# Editing a minibinder against a DUF4829 protein

The target was a DUF4829 domain-containing protein from Lachnospira eligens, possibly a single domain of it. Its site combined strand residues such as I82 and H83, loops carrying F30, Y103 and several acidic side chains, and a helix bearing A37.

Target sequence: MEDAVKVIKRKFKHMKGFELHKVYFVDDEFSESTLQAVNAKGKKQGWTEKFTQVVYFQTDFQTPIKESDINNPEWEANTEYIHYGWTLARSDGGKWRIISEGY

Starting binder sequence: HRRLYRALRHMYRHQRRRIAEVVENYSGEGVEEFIDEADEYFRRYDPLAEKVEALEEAGGDPEEMDRILRKMEKILDEAARLLRLMVIAALLLN

The 94-residue minibinder met this site through its helices 1 and 3. All structures and binding outcomes here were predicted by computer, not measured. Each step edited the best design so far, and edited positions always belong to the binder.

## The two contact helices and the tail

Step 1 made R17P in helix 1, where arginine formed a salt bridge with target E76. Versus the starting design, it was predicted to bind far worse, and no reliable pose emerged. Proline cannot keep that bridge and lacks a backbone NH, so it probably disrupted the helix too.

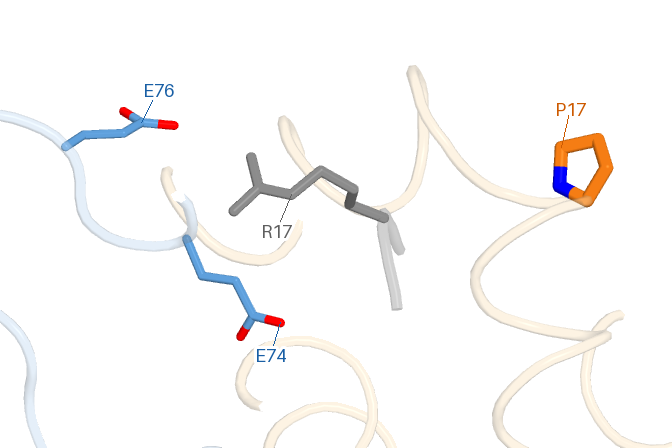
R17P laid onto the earlier pose near E74 and E76, with the old side chain gray, the new orange and target residues blue. Only one of the repeated predictions is pictured each time, with dashes for its possible hydrogen bonds; the description keeps to bonds found in a majority of the models.

Step 2 tried N94D at the binder's tail, which grazed target K44. The prediction flagged little change in affinity. D94 made a backbone hydrogen bond to K44, apparently worth little at a chain end.

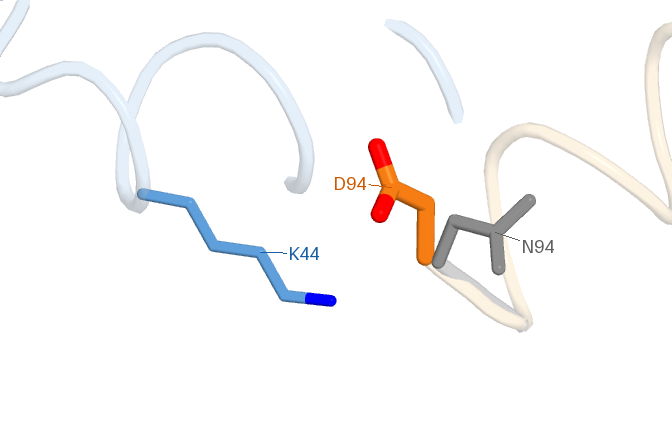
N94D beside target K44.

Step 3 paired R3Y with R84V. R3 bridged to target E80, while R84 in helix 3 bridged to D28 and lay against F30 and Y56. In the model, the pair seemed to hurt binding badly, leaving no dependable pose. Losing positive charge at both ends of the site was a plausible cause, though neither edit was tested alone.

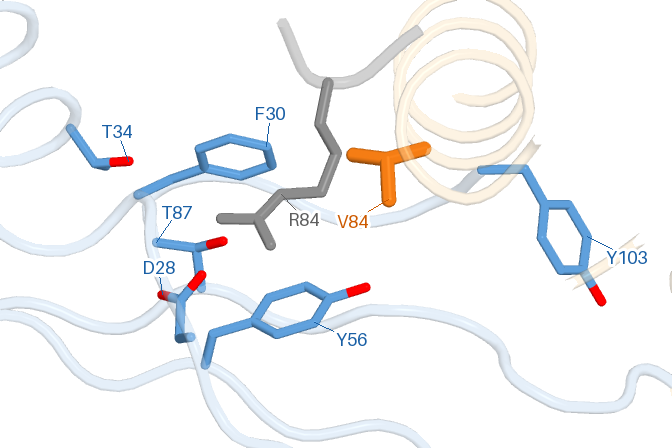
R84V laid onto the earlier pose near target D28, F30 and Y56.

Step 4 introduced L85M in helix 3, where leucine rested on target F30. The variant was predicted to bind about as well as the start. Methionine kept the contact, suggesting that either nonpolar side chain suited the ring.

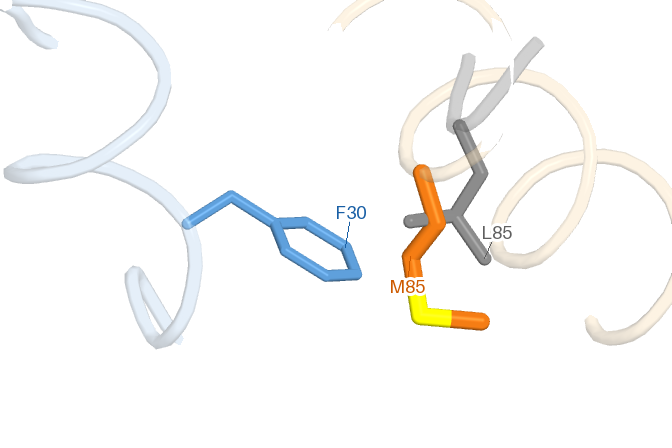
L85M beside target F30.

Step 5 combined H14R and L92N. H14 in helix 1 hydrogen-bonded to target Y81 and the E74 backbone and touched Y103; L92 in helix 3 touched A37. The model flagged an affinity gain, and both edits were carried forward. R14 retained the Y81 bond and Y103 contact, while N92 hydrogen-bonded to the A37 and K41 backbone and, through its own backbone, to K44. Binder E21 also no longer sat close to the like-charged target E74. Either edit might have supplied the gain.

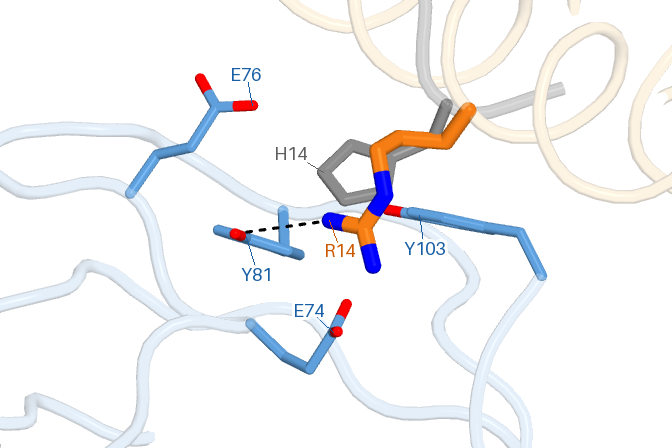
H14R among target E74, E76, Y81 and Y103.

Step 6 made L83M and L85F in helix 3, where L83 skimmed target Y103 and L85 met F30. The pair looked binding-neutral in the prediction. M83 stayed marginal and F85 additionally reached S33, but binder N92 lost its bonds to K41 and K44, perhaps offsetting the extra packing.

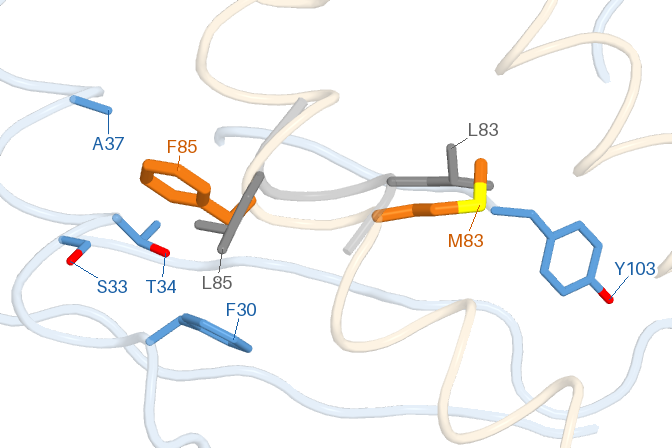
L83M and L85F near target F30, S33 and Y103.

## Around target H83 and Y103

Step 7 tried M11Y in helix 1, where methionine lay against target H83 and Y103. Versus the best design so far, it was predicted to bind better, and it was kept. Tyrosine held those contacts and added I82, so its broad ring probably covered the patch more fully. Binder H10 also gained a hydrogen bond to target E76, while polar contacts along helix 3 were reshuffled.

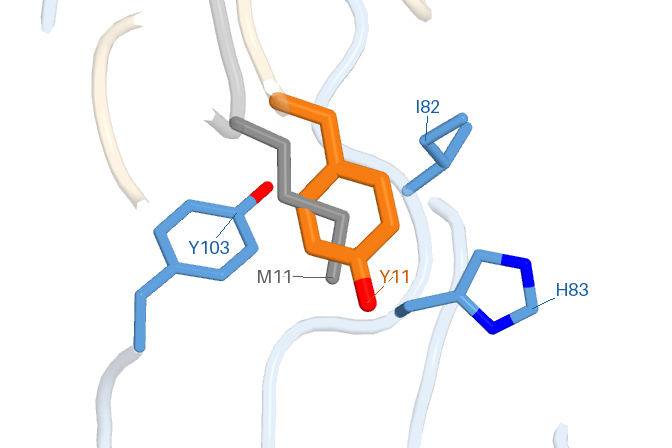
M11Y against target I82, H83 and Y103.

Step 8 joined Y11I with R18D. Y11 covered target I82, H83 and Y103; R18, also in helix 1, lay against Y103 and hydrogen-bonded to its backbone. The prediction flagged a large affinity loss. The pose shifted, I11 lost H83, and D18 hardly reached Y103. Reduced coverage and added negative charge near an acidic surface could both have contributed.

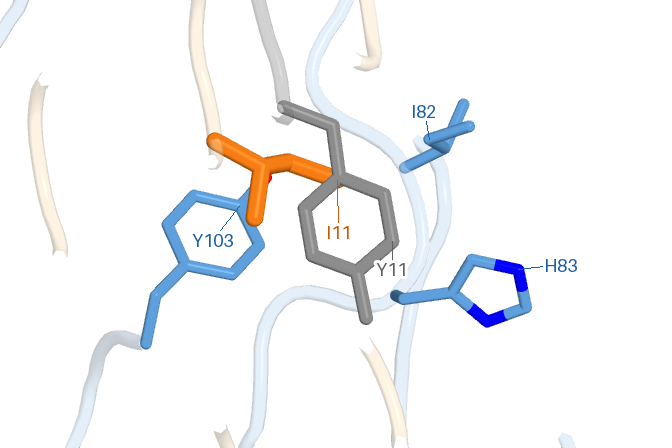
Y11I beside target I82, H83 and Y103.

Step 9 made H10Q in helix 1, where histidine hydrogen-bonded to target E76 and sat against T79 and Y81. This seemed to hurt modelled binding sharply. Glutamine preserved the E76 bond and T79 contact but lost Y81, and binder R18 lost its bond to target Y103. The ring's packing apparently mattered beyond its hydrogen bonding.

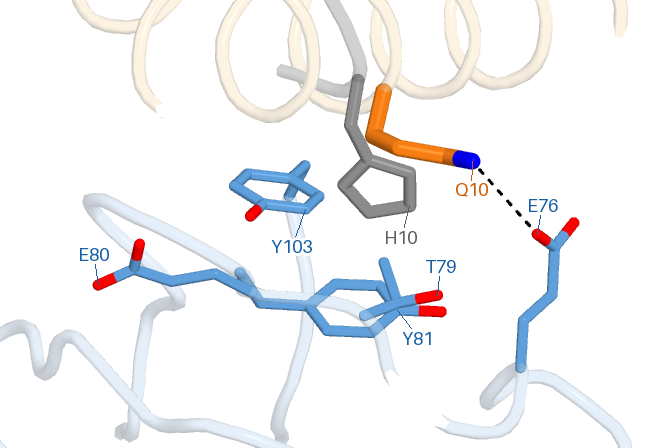
H10Q near target E76, T79 and Y81.

Step 10 combined R18N and R81E. R18 touched and hydrogen-bonded to target Y103, while R81 in helix 3 bridged to E29 and leaned on F30. Against the best design so far, predicted binding was far worse. N18 kept only the backbone bond, and E81 lost both partners and approached target D27. Charge repulsion was a likely contributor, although the shorter side chain at 18 may have mattered too.

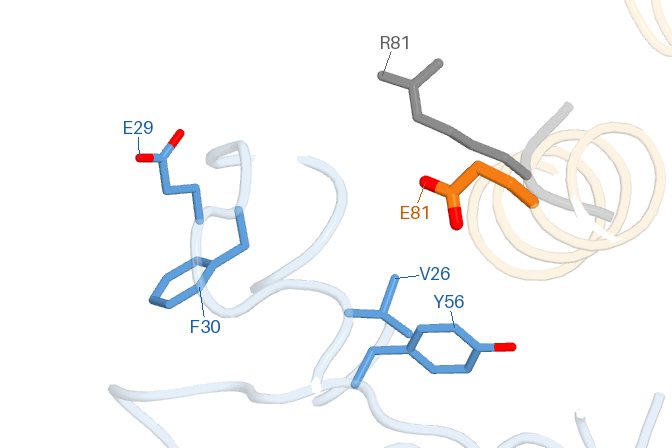
R81E near target E29, F30 and Y56.

Step 11 introduced A80H in helix 3, where alanine had no consistent target contact. The model flagged improved affinity, and the edit was retained. Histidine hydrogen-bonded to target Q58 and settled against Y103, and binder R84 regained the D28 salt bridge it had lost in step 7. The polar ring probably bridged a gap that alanine left open.

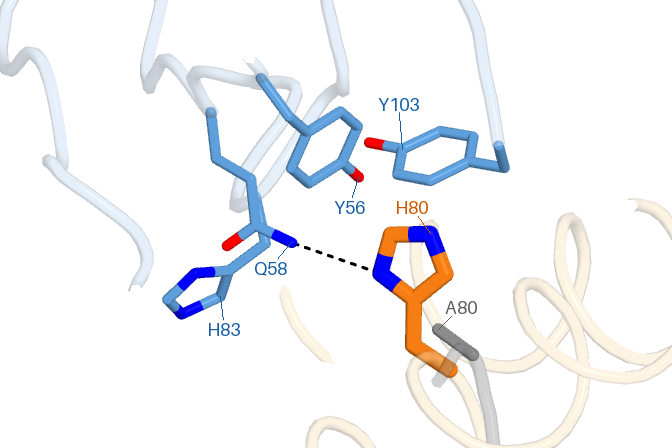
A80H among target Y56, Q58, H83 and Y103.

Step 12 paired R13H with H80V. R13 in helix 1 formed a salt bridge with target E76, and H80 engaged Q58 and Y103. The pair appeared to weaken predicted binding greatly. Neither replacement kept a lasting contact. Valine, like alanine, was presumably too short, but the lost salt bridge could also explain the decline.

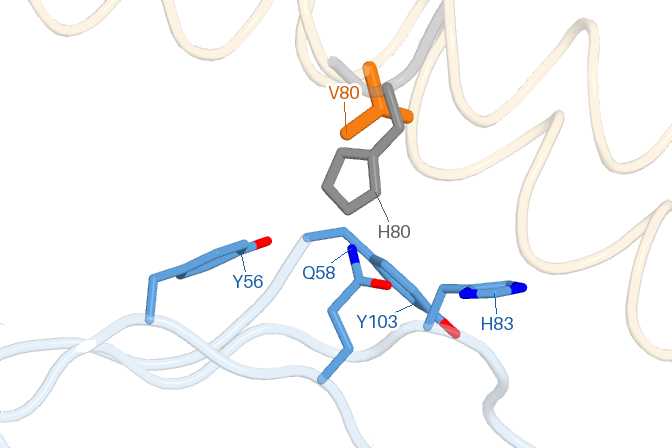
H80V near target Q58 and Y103.

## The rim and the acidic loop

Step 13 tried L91E near the end of helix 3, where leucine only brushed target A37. It was predicted to bind about as well as the best design so far. Glutamate touched A37 just as lightly, suggesting a peripheral position that tolerated charge.

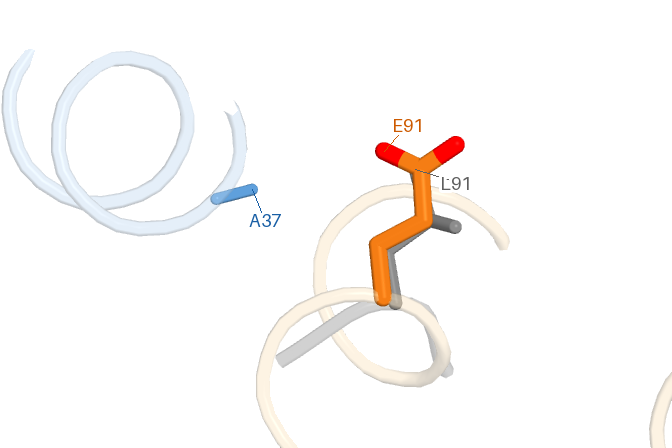
L91E beside target A37.

Step 14 made R14I and R18Y. Both arginines lay against target Y103, and R14 now also bridged to E74. The prediction flagged a steep drop in affinity. Both replacements still touched Y103, but the salt bridge disappeared, as did binder H10's bond to target E76. Packing alone apparently could not replace the arginines beside this acidic loop.

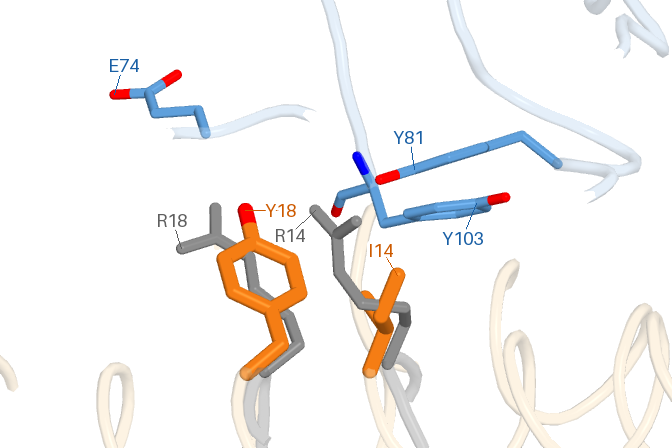
R14I and R18Y near target E74, Y81 and Y103.

Step 15 revisited L85M, with leucine still on target F30. The edit seemed neutral for computed binding. Methionine again preserved the contact, consistent with a position that accepted several hydrophobic shapes.

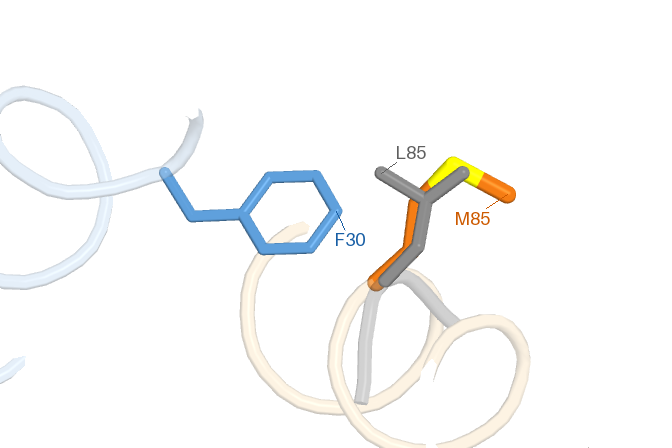
L85M against target F30.

Step 16 introduced N94S, where the tail made a backbone hydrogen bond to target K44. Relative to the best design so far, predicted binding was about equal. Serine held no regular contact, another sign that this bond counted for little.

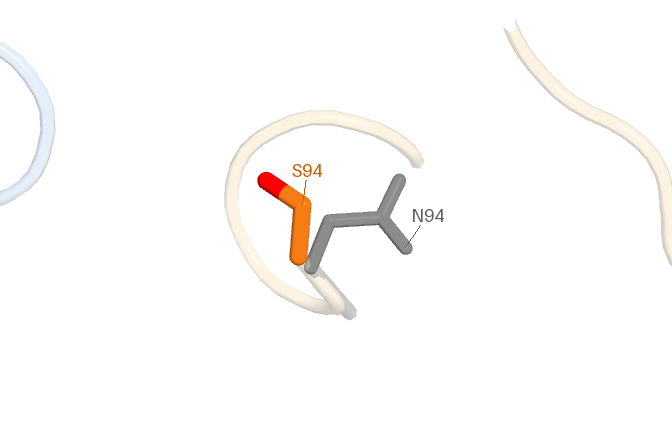
N94S, with no target residue close enough to be drawn.

Step 17 combined H1S and N94S at the chain ends. H1 had no persistent target contact, and N94 bonded through its backbone to K44. The model flagged an affinity gain, and both edits were carried forward. S1 made no steady contact, S94 kept the bond, and binder N92 regained packing against target Q36. Since N94S alone had been neutral, H1S or the combination seemed responsible, but the contacts offered no clear explanation.

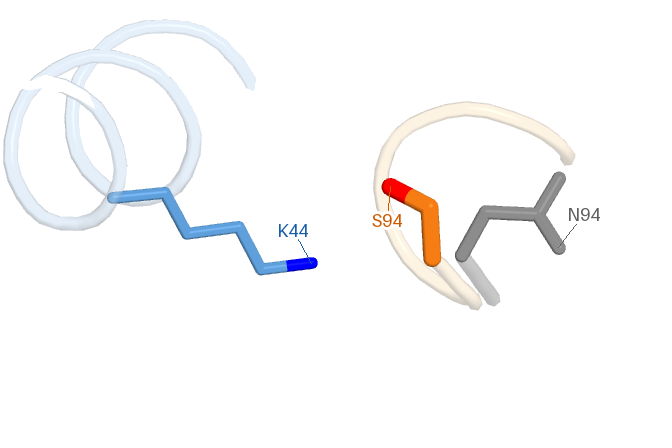
N94S beside target K44.

Step 18 joined H10Q with Y11R. H10 engaged target E76, T79 and Y81, while Y11 covered I82, H83 and Y103. The pair seemed to hurt predicted binding severely. Q10 lost the E76 bond, and R11 retained only Y103. Arginine probably covered the patch poorly, but H10Q had already been costly alone, so the share due to Y11R was uncertain.

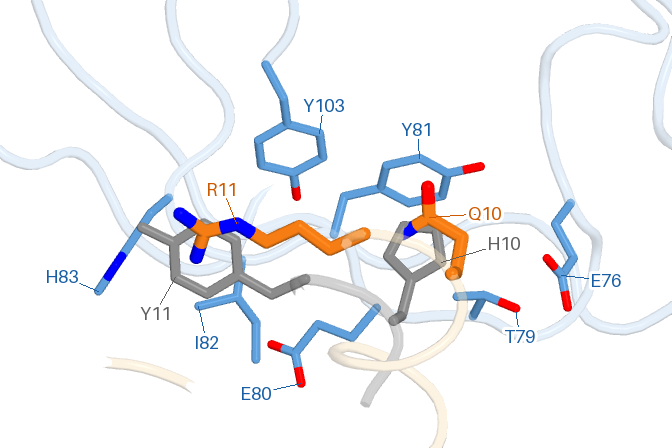
H10Q and Y11R near target E76, Y81, I82, H83 and Y103.

Step 19 made G30L and L91E. G30, in a binder loop, had no sustained target contact, and L91 rested on target A37. Versus the best design so far, the variant was expected to bind about equally well. L30 made no steady contact either, and E91 grazed A37, suggesting that neither position carried much of the interface.

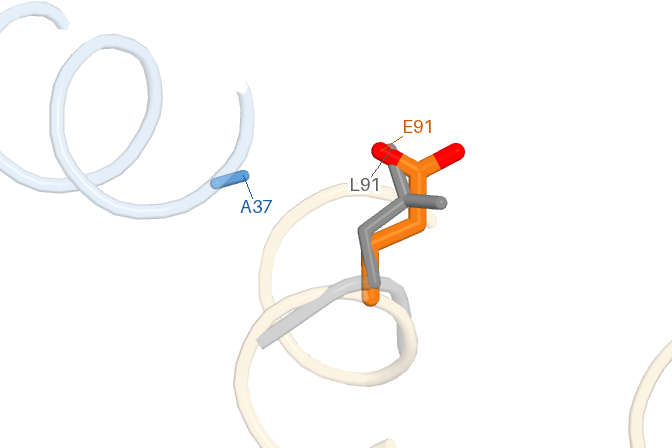
L91E near target A37.

## What the target wants from a binder

The overall best design came from step 17 and carried H1S, M11Y, H14R, A80H, L92N and N94S. It was predicted to bind far better than the start, with a confidently modelled interface.

Final binder sequence: SRRLYRALRHYYRRQRRRIAEVVENYSGEGVEEFIDEADEYFRRYDPLAEKVEALEEAGGDPEEMDRILRKMEKILDEAHRLLRLMVIAALNLS

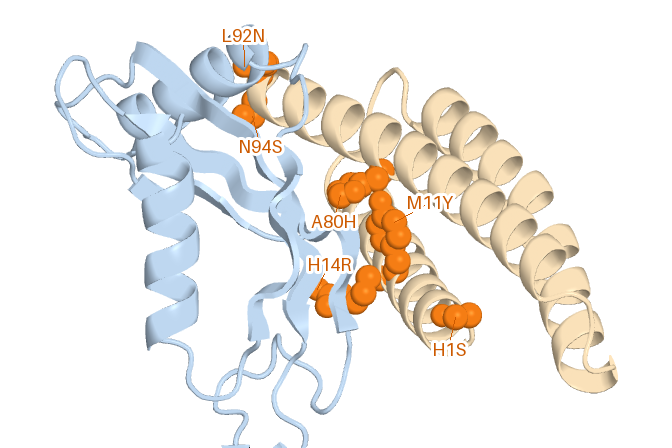
The final complex, with the target pale blue, the binder pale orange and side chains that differ from the start as orange spheres.

The predictions favored rings at the center: histidine at binder position 10 against target E76, T79 and Y81, tyrosine at 11 over I82, H83 and Y103, and histidine at 80 against Y103. Around them, they favored arginines, with binder R3, R13, R81 and R84 pairing with target E80, E76, E29 and D28, respectively, and R14 and R18 lying against Y103. The evidence for these arginines came only from combined edits.

At binder position 85, leucine, methionine and phenylalanine all suited target F30. Asparagine at 92 offered hydrogen bonds to the target helix's backbone, though its contribution was never isolated. Positions 30, 83, 91 and 94 tolerated the changes tried. The predictions argued against proline within helix 1, negative charge facing the acidic loops, and replacing the central rings with side chains that covered less of the target.